# Shaping a minibinder against an Endozoicomonas DUF5329 protein

An arginine sits on a strand of the target, a DUF5329 domain-containing protein from Endozoicomonas. It shares the binding site with a leucine-bearing loop, a helix rich in lysines and aromatic rings, and a hydrophobic N-terminal stretch.

Target sequence: MKIFSLTFLLLINISVLNNAYAETPSSEIDHLIAYVARSNCDFIRNGSSHPSSEAVEHMQNKYKYFRKKIKTAEQFIEMSASKSTLSGKPYWIKCPDRKEVPSQAWLLEELSRYRQNK

Starting minibinder, 93 residues: MATLEELLRQIKKILKFLKMLLEEYPGNIVLNFLVSQARDLISYARSVKNPKKVQKAINKFIKIIAKAFGMTEEEFLKLLDENVDDVDDDEVE

A model of the two together, with the target as the first chain:
């Protein structure tokens, strides 16, 4: 099967490469932004509470600014949604009937669920 | 040592200047980021109410702005003073 030794291996490699693009960091980041946008939670930055629409805008501004450095969803969370650039103060999430949690932990938990449910 | 009120006025002066530039260059990614950071810094100053911590955050902000504009911090502060009058507490958001 000579037509198959090298050409067959190339076809297998193409299939593996196609699967490698199924779940990109951009897809994961888009999911996290949508997750924030659909939440019924308050987003606390520097002692001020913000609705989800303002939180999305703020995260997107930071994401655009840090875009060259952000290669993974974890980096997106760390650089755009976890803490103040100027004060270093952590961001918090307050959902109805739940205790405040760090924004970073809340988003990492959702990232984990998203990855598991694919 | 500057009071918390003096530091808040300085942050609002910076915000006013950045918003004036954003009107000249709408959609600029760097200016949008800097405006959002100025607003966050105002919230931080009102929340923490500690002049030393606020001054430290302002110094970091000035360093970031000066680097973004390709000038020294001293040059930026002079530019700011030349183009923006003092502001009161309710003039800028």

All structures here are computer models, and every effect on binding is predicted from them rather than measured.

At the start, binder helix 2 sets Phe33 against the target's helix and pairs Asp40 with target Arg45, while binder Leu41, Lys60 and Phe61 gather around target Leu86. Every change is made to the best binder so far, called the incumbent.

## 1. I29V/A57F

The I29V/A57F changes are predicted to hurt binding badly. On helix 2, Val29 keeps isoleucine's contact with target Lys64 and adds Tyr65. On helix 3, Phe57 presses against target Leu86 and Ser87, where alanine only grazed Leu86. The added contacts do not explain the loss; the rigid ring may fit poorly, but neither change is tested alone.

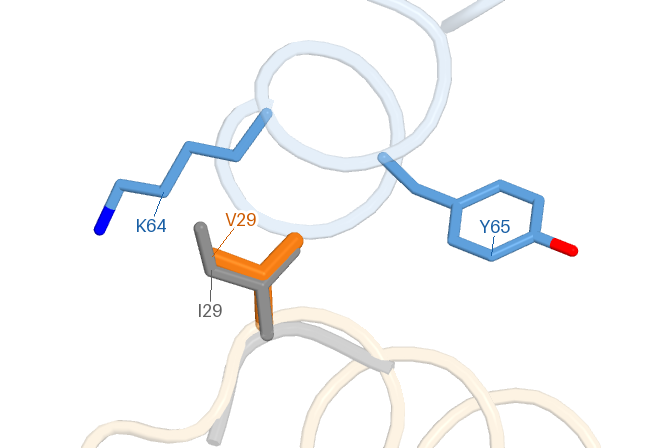
I29V beside target Lys64 and Tyr65, with the old side chain gray, the new one orange and target residues blue. Each close-up shows one of several predicted models, with close polar atoms joined by dashes; a bond that most other predictions lack is treated as absent in the text.

## 2. S43E

In the S43E design, modelled binding is stronger than in the incumbent. Ser43, on helix 2, hydrogen-bonded to target Ser48. Glutamate rests against that serine and hydrogen-bonds to target His50, while binder Asp40 settles against target His58. The longer reach probably accounts for the gain, and S43E is carried forward.

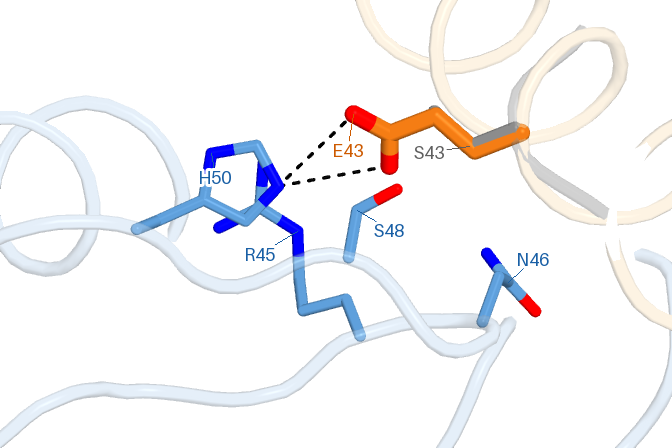
S43E with target Arg45, Asn46, Ser48 and His50.

## 3. F33I

F33I pushes predicted binding sharply downward. The binder's phenylalanine lay against target Lys62, Tyr65 and Phe66; with isoleucine, the binder cannot be placed reliably. A shorter, branched side chain probably cannot replace a flat ring among these aromatic neighbours.

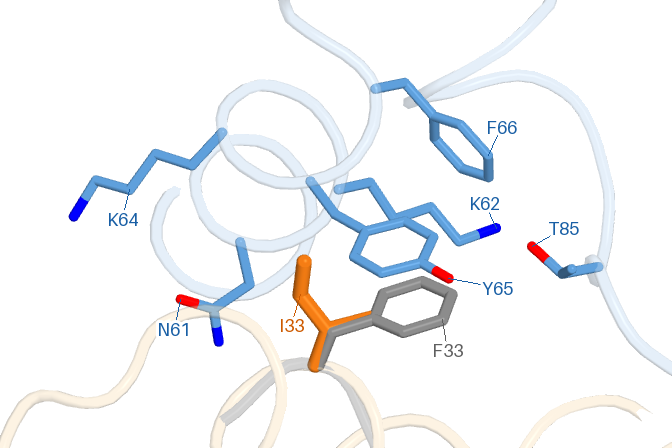
F33I laid onto the earlier pose, near target Lys62, Tyr65 and Phe66.

## 4. F61K

Engineered into the incumbent, F61K greatly loosens computed binding. Phe61, on helix 3, leaned on target Leu86, and the lysine design has no dependable binding geometry. A charge is presumably costly in this hydrophobic cluster.

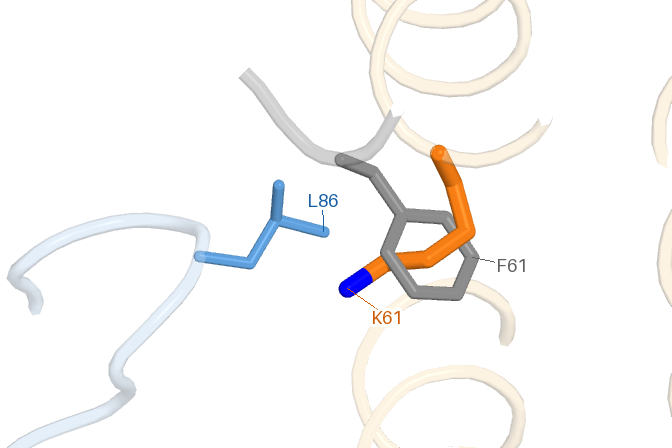
F61K next to target Leu86.

## 5. Q37N

Q37N yields a binder expected to grip the target less firmly. Gln37, on helix 2, brushed target His58, Lys62, Thr85 and Leu86. The shorter asparagine sits against Leu86, and the binder shifts. Its Ser36 gains a hydrogen bond to target Asn61, and its Asp40 gains bonds to target Asn46 and Ser84. However, Asp40 loses target Arg45 and His58, apparently a poor exchange.

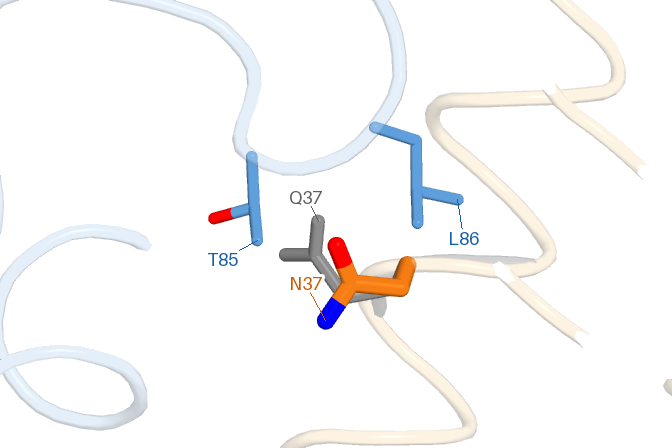
Q37N near target Thr85 and Leu86, with the old binder laid onto the new pose.

## 6. D40Q

The D40Q change severely hurts predicted binding. Binder Asp40 formed a salt bridge with target Arg45 and hydrogen bonds with His58 and, through backbone, Asn46. Glutamine leaves the binder's placement uncertain. It is both longer and uncharged, and either property could upset this network.

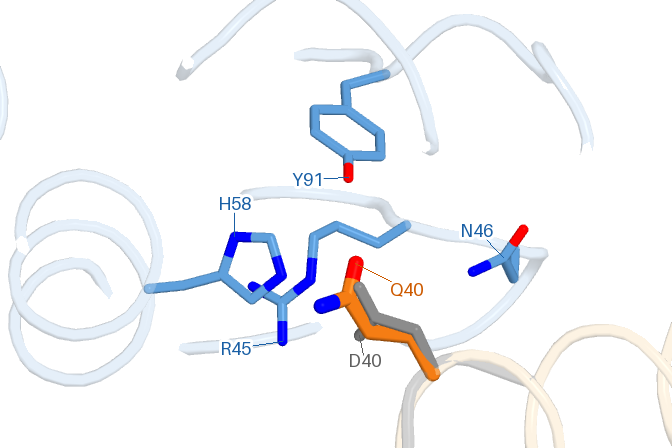
D40Q laid onto the earlier pose, with target Arg45, Asn46 and His58.

## 7. Y44D/A57G/F61M

In the Y44D/A57G/F61M design, computed binding is far weaker than in the incumbent. Tyr44, on helix 2, covered target Asn46, Ser87 and Lys89; aspartate keeps Asn46 and forms a salt bridge with Lys89, but loses Ser87. Binder Gly57 still skims target Leu86, and Met61 still rests on it. Losing aromatic surface or softening helix 3 with glycine could outweigh the new bridge.

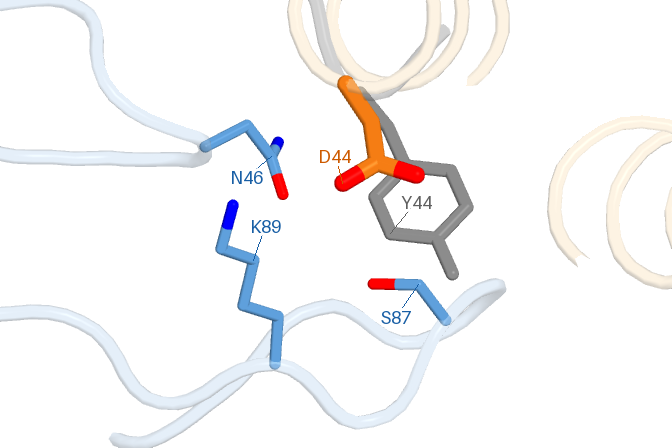
Y44D with target Asn46, Ser87 and Lys89, the old binder laid onto the new pose.

## 8. N28S/Q37E

N28S/Q37E pushes predicted binding upward. In the loop before helix 2, Asn28 had no lasting partner, whereas serine hydrogen-bonds to the backbone of target Val16. Binder Glu37 keeps glutamine's light contacts, and its charge may suit nearby target Lys62. Either change could be responsible, and both are kept.

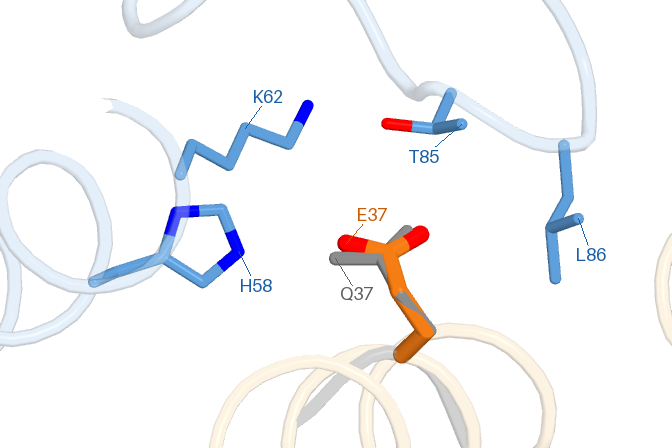
Q37E among target His58, Lys62, Thr85 and Leu86, the old binder laid onto the new pose.

## 9. S28R/S36G/I64L

Built into the incumbent, S28R/S36G/I64L loosens modelled binding. Binder Arg28 lies against target Leu17 and bonds to its backbone instead of Val16's. Binder Gly36 gives up faint contacts with target His58 and Asn61. The binder's Leu64 stays peripheral, and its Glu37 gains a hydrogen bond to target Thr85. These contacts leave the loss unexplained, though glycine may destabilize helix 2.

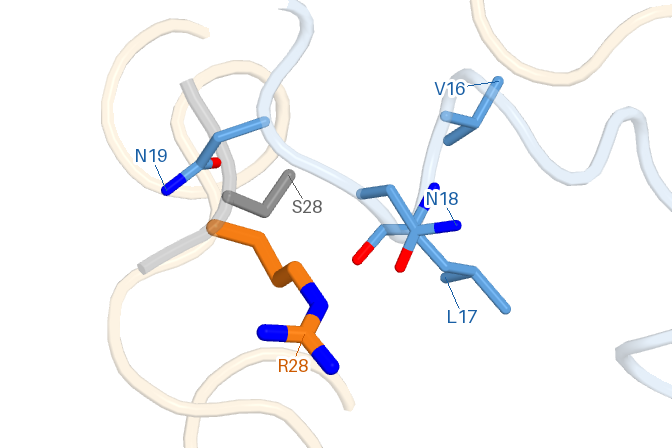
S28R beside target Val16, Leu17, Asn18 and Asn19.

## 10. I29D/A57M/A68D

I29D/A57M/A68D yields a binder predicted to grip more firmly. Its Asp29 keeps target Lys64 and trades contact with Tyr65 for a hydrogen bond to the Tyr21 backbone. On helix 3, Asp68 meets and hydrogen-bonds to target Tyr65, while Met57 lies along target Leu86 and Ser87; both replace alanines that scarcely reached the target. Binder Lys60 moves its hydrogen bond from the backbone of target Thr85 to that of Leu86.

Flexible methionine may fit where the phenylalanine of design 1 perhaps could not, but the credit cannot be divided. All three changes join the incumbent.

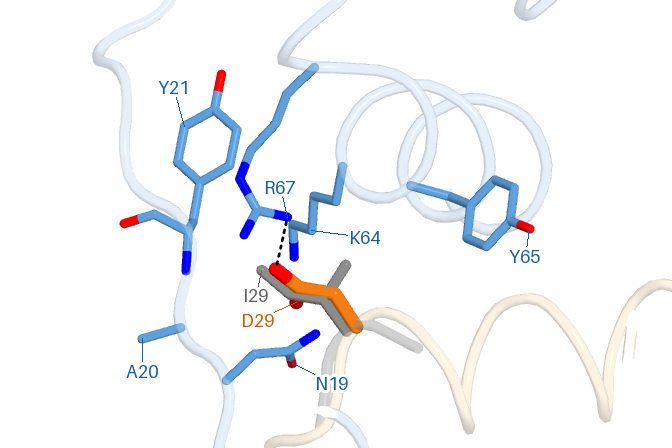
I29D with target Tyr21, Lys64 and Tyr65.

## 11. E23R/M57L

The E23R/M57L changes are roughly neutral for predicted binding. Position 23, on helix 1, makes no sustained contact with either charge. Binder Leu57 covers target Leu86 and Ser87 as methionine did, suggesting that either nonpolar chain serves. The incumbent stays.

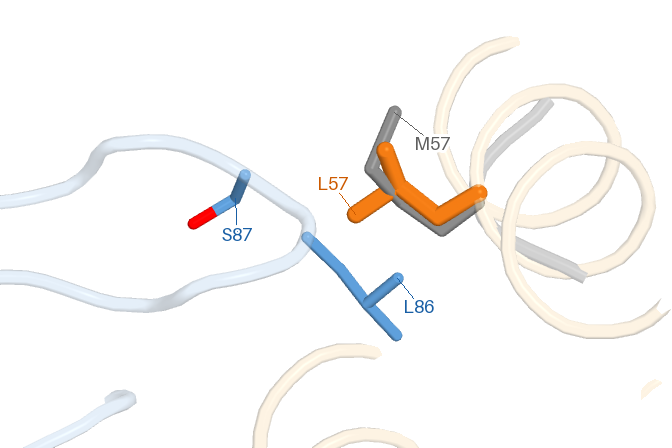
M57L beside target Leu86 and Ser87.

## 12. E23Q

In the E23Q design, modelled binding is about as strong as in the incumbent. Neither glutamate nor glutamine engages the target consistently, which probably explains why the charge matters little. The binder keeps Glu23.

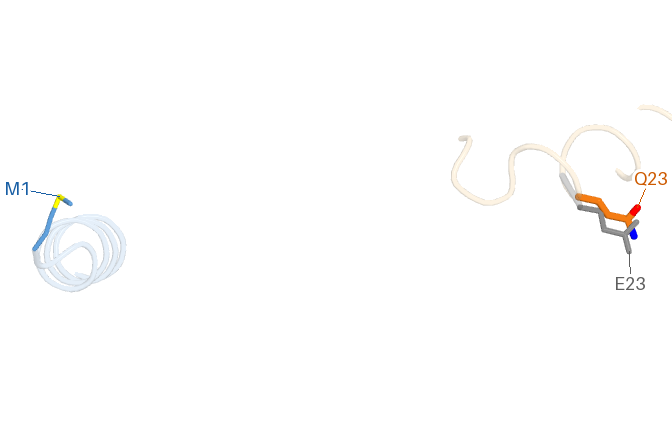
E23Q shown with target Met1.

## 13. F17Y/D40N/D68M

F17Y/D40N/D68M drives computed binding steeply downward, and no trustworthy complex emerges. Previously, binder Phe17 touched target Phe8, Asp40 paired with target Arg45, and Asp68 bonded to target Tyr65. Asparagine has aspartate's shape without its charge, so a lost salt bridge is a plausible cause, although the other changes may contribute.

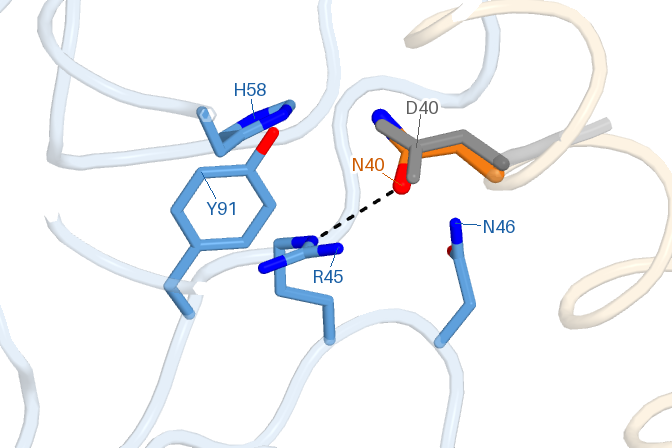
D40N with target Arg45, Asn46, His58 and Tyr91.

## 14. N32T/F33L/D40T

Introduced into the incumbent, N32T/F33L/D40T greatly loosens predicted binding and leaves the docking uncertain. Binder Asn32 only brushed target Asn61, but the other changes remove the ring facing target Tyr65 and Phe66 and the charge facing target Arg45. Either loss might suffice, and threonine also tends to suit helices poorly.

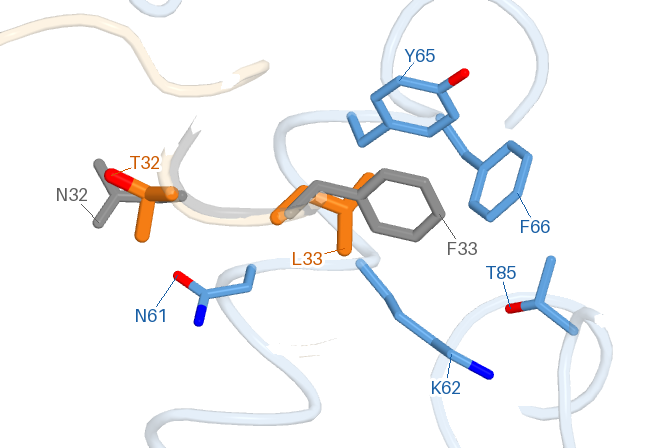
F33L and N32T laid onto the earlier pose, near target Asn61, Lys62, Tyr65 and Phe66.

## 15. D29V

D29V yields a binder expected to grip about as firmly as the incumbent. The pose shifts, and valine gives up the hydrogen bond to target Tyr21 while keeping Lys64 and adding Tyr65. Nonpolar contact may offset the lost bond. The change is not kept, but it casts suspicion on A57F in design 1, albeit in a different background.

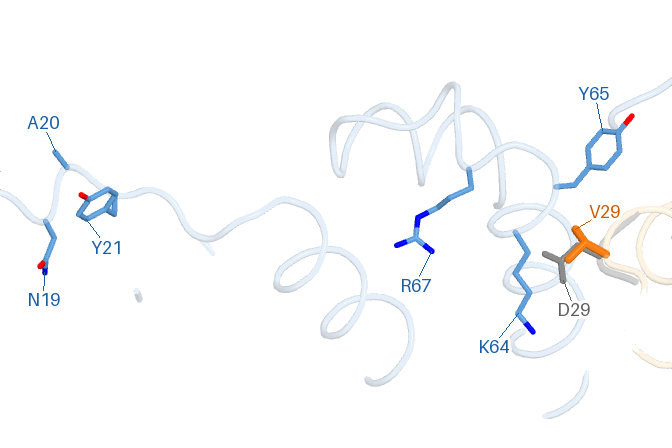
D29V with target Tyr21, Lys64 and Tyr65.

## 16. M20F

The M20F change is essentially neutral for computed binding. On helix 1, phenylalanine keeps methionine's contact with target Phe4 and adds Met1, while binder Ser28 and Leu31 settle against target Leu17. The extra contacts bring no evident benefit, so the incumbent stands.

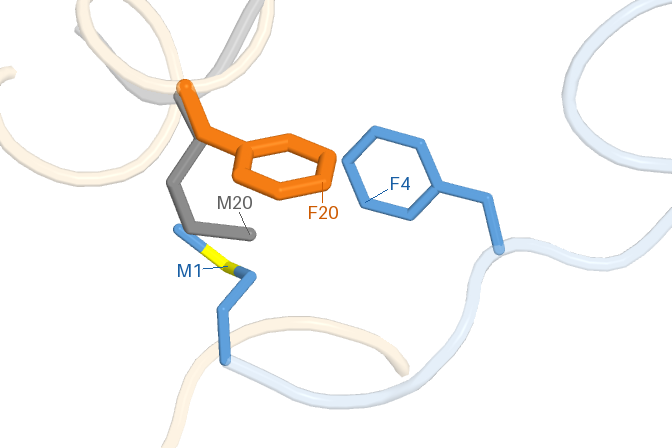
M20F beside target Met1 and Phe4.

## 17. D40K/F69V/N83T

In the D40K/F69V/N83T design, predicted binding is far weaker, with no reliable placement. In the incumbent's geometry, binder Lys40 would face the like charge of target Arg45. Valine also shrinks binder Phe69, which rested on target Ile12 and Val16 and shared a backbone hydrogen bond with Asn13. Asn83, on helix 4, only grazed the target's N-terminal stretch. Repulsion and lost packing are both plausible causes.

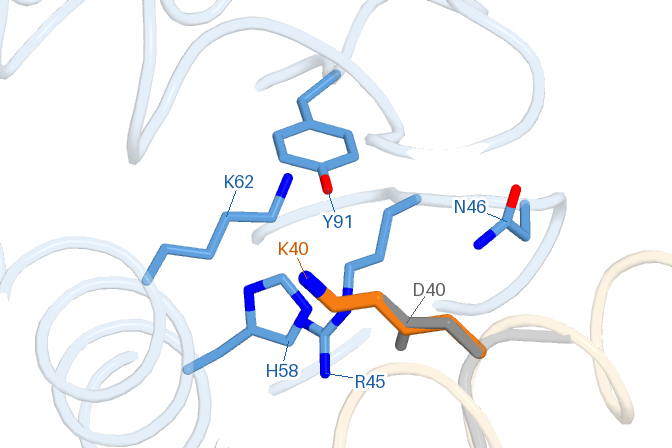
D40K laid onto the earlier pose, near target Arg45, His58 and Lys62.

## 18. K16R/L21R/Y44F

K16R/L21R/Y44F leaves modelled binding about where it was. On helix 1, position 16 stays out of contact, and Arg21 loses leucine's hold on target Phe4 and Phe8. Binder Phe44 preserves tyrosine's contacts with target Asn46, Ser87 and Lys89, suggesting that the hydroxyl is dispensable, although opposing effects could cancel. None of these changes is kept.

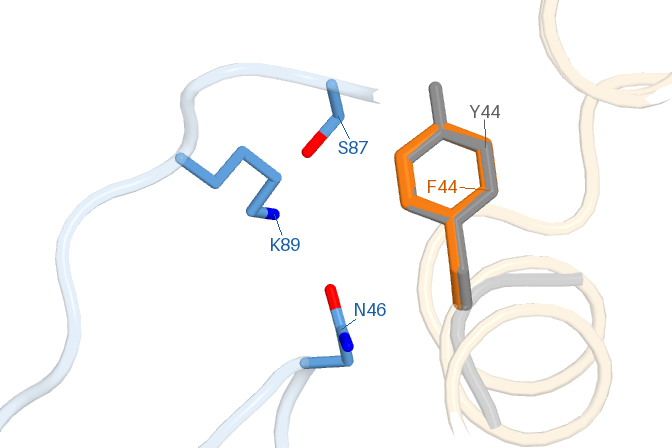
Y44F with target Asn46, Ser87 and Lys89.

## What the target wants from a binder

Design 10 is the best overall, carrying N28S/I29D/Q37E/S43E/A57M/A68D. It is predicted to bind far better than the starting design, and its interface is modelled with confidence.

Final sequence: MATLEELLRQIKKILKFLKMLLEEYPGSDVLNFLVSEARDLIEYARSVKNPKKVQKMINKFIKIIAKDFGMTEEEFLKLLDENVDDVDDDEVE

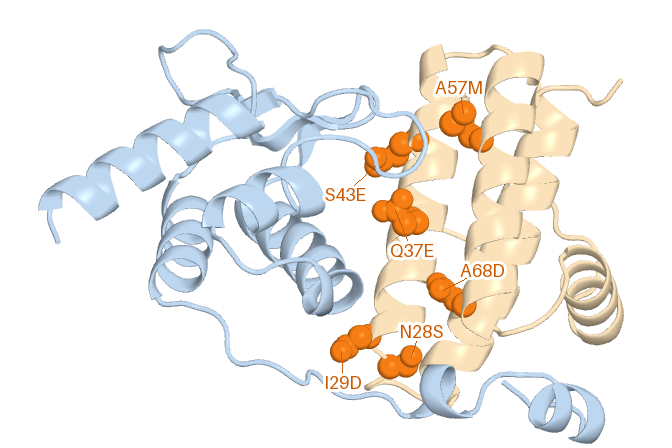
The final complex, with the target pale blue, the binder pale orange and side chains that differ from the start as orange spheres.

The predictions favor two anchors on binder helix 2: an aromatic ring at 33 against target Lys62, Tyr65 and Phe66, and aspartate at 40 engaging target Arg45 and His58. Around the target's Leu86 loop, they favor nonpolar binder residues: phenylalanine at 61, methionine or leucine at 57, and probably a ring at 44.

Polar edges complete the modelled interface. Binder Glu43, reaching target His50, helps on its own, whereas the binder's Ser28, Glu37 and Asp68 are supported only in combinations. Binder position 29 accepts aspartate or valine, and 20 and 23 tolerate the changes tried.

The predictions argue against replacing the binder's Asp40 or Phe33, placing lysine at 61, or shortening 37 to asparagine. More tentatively, they discourage phenylalanine at 57 and glycine within the interface helices.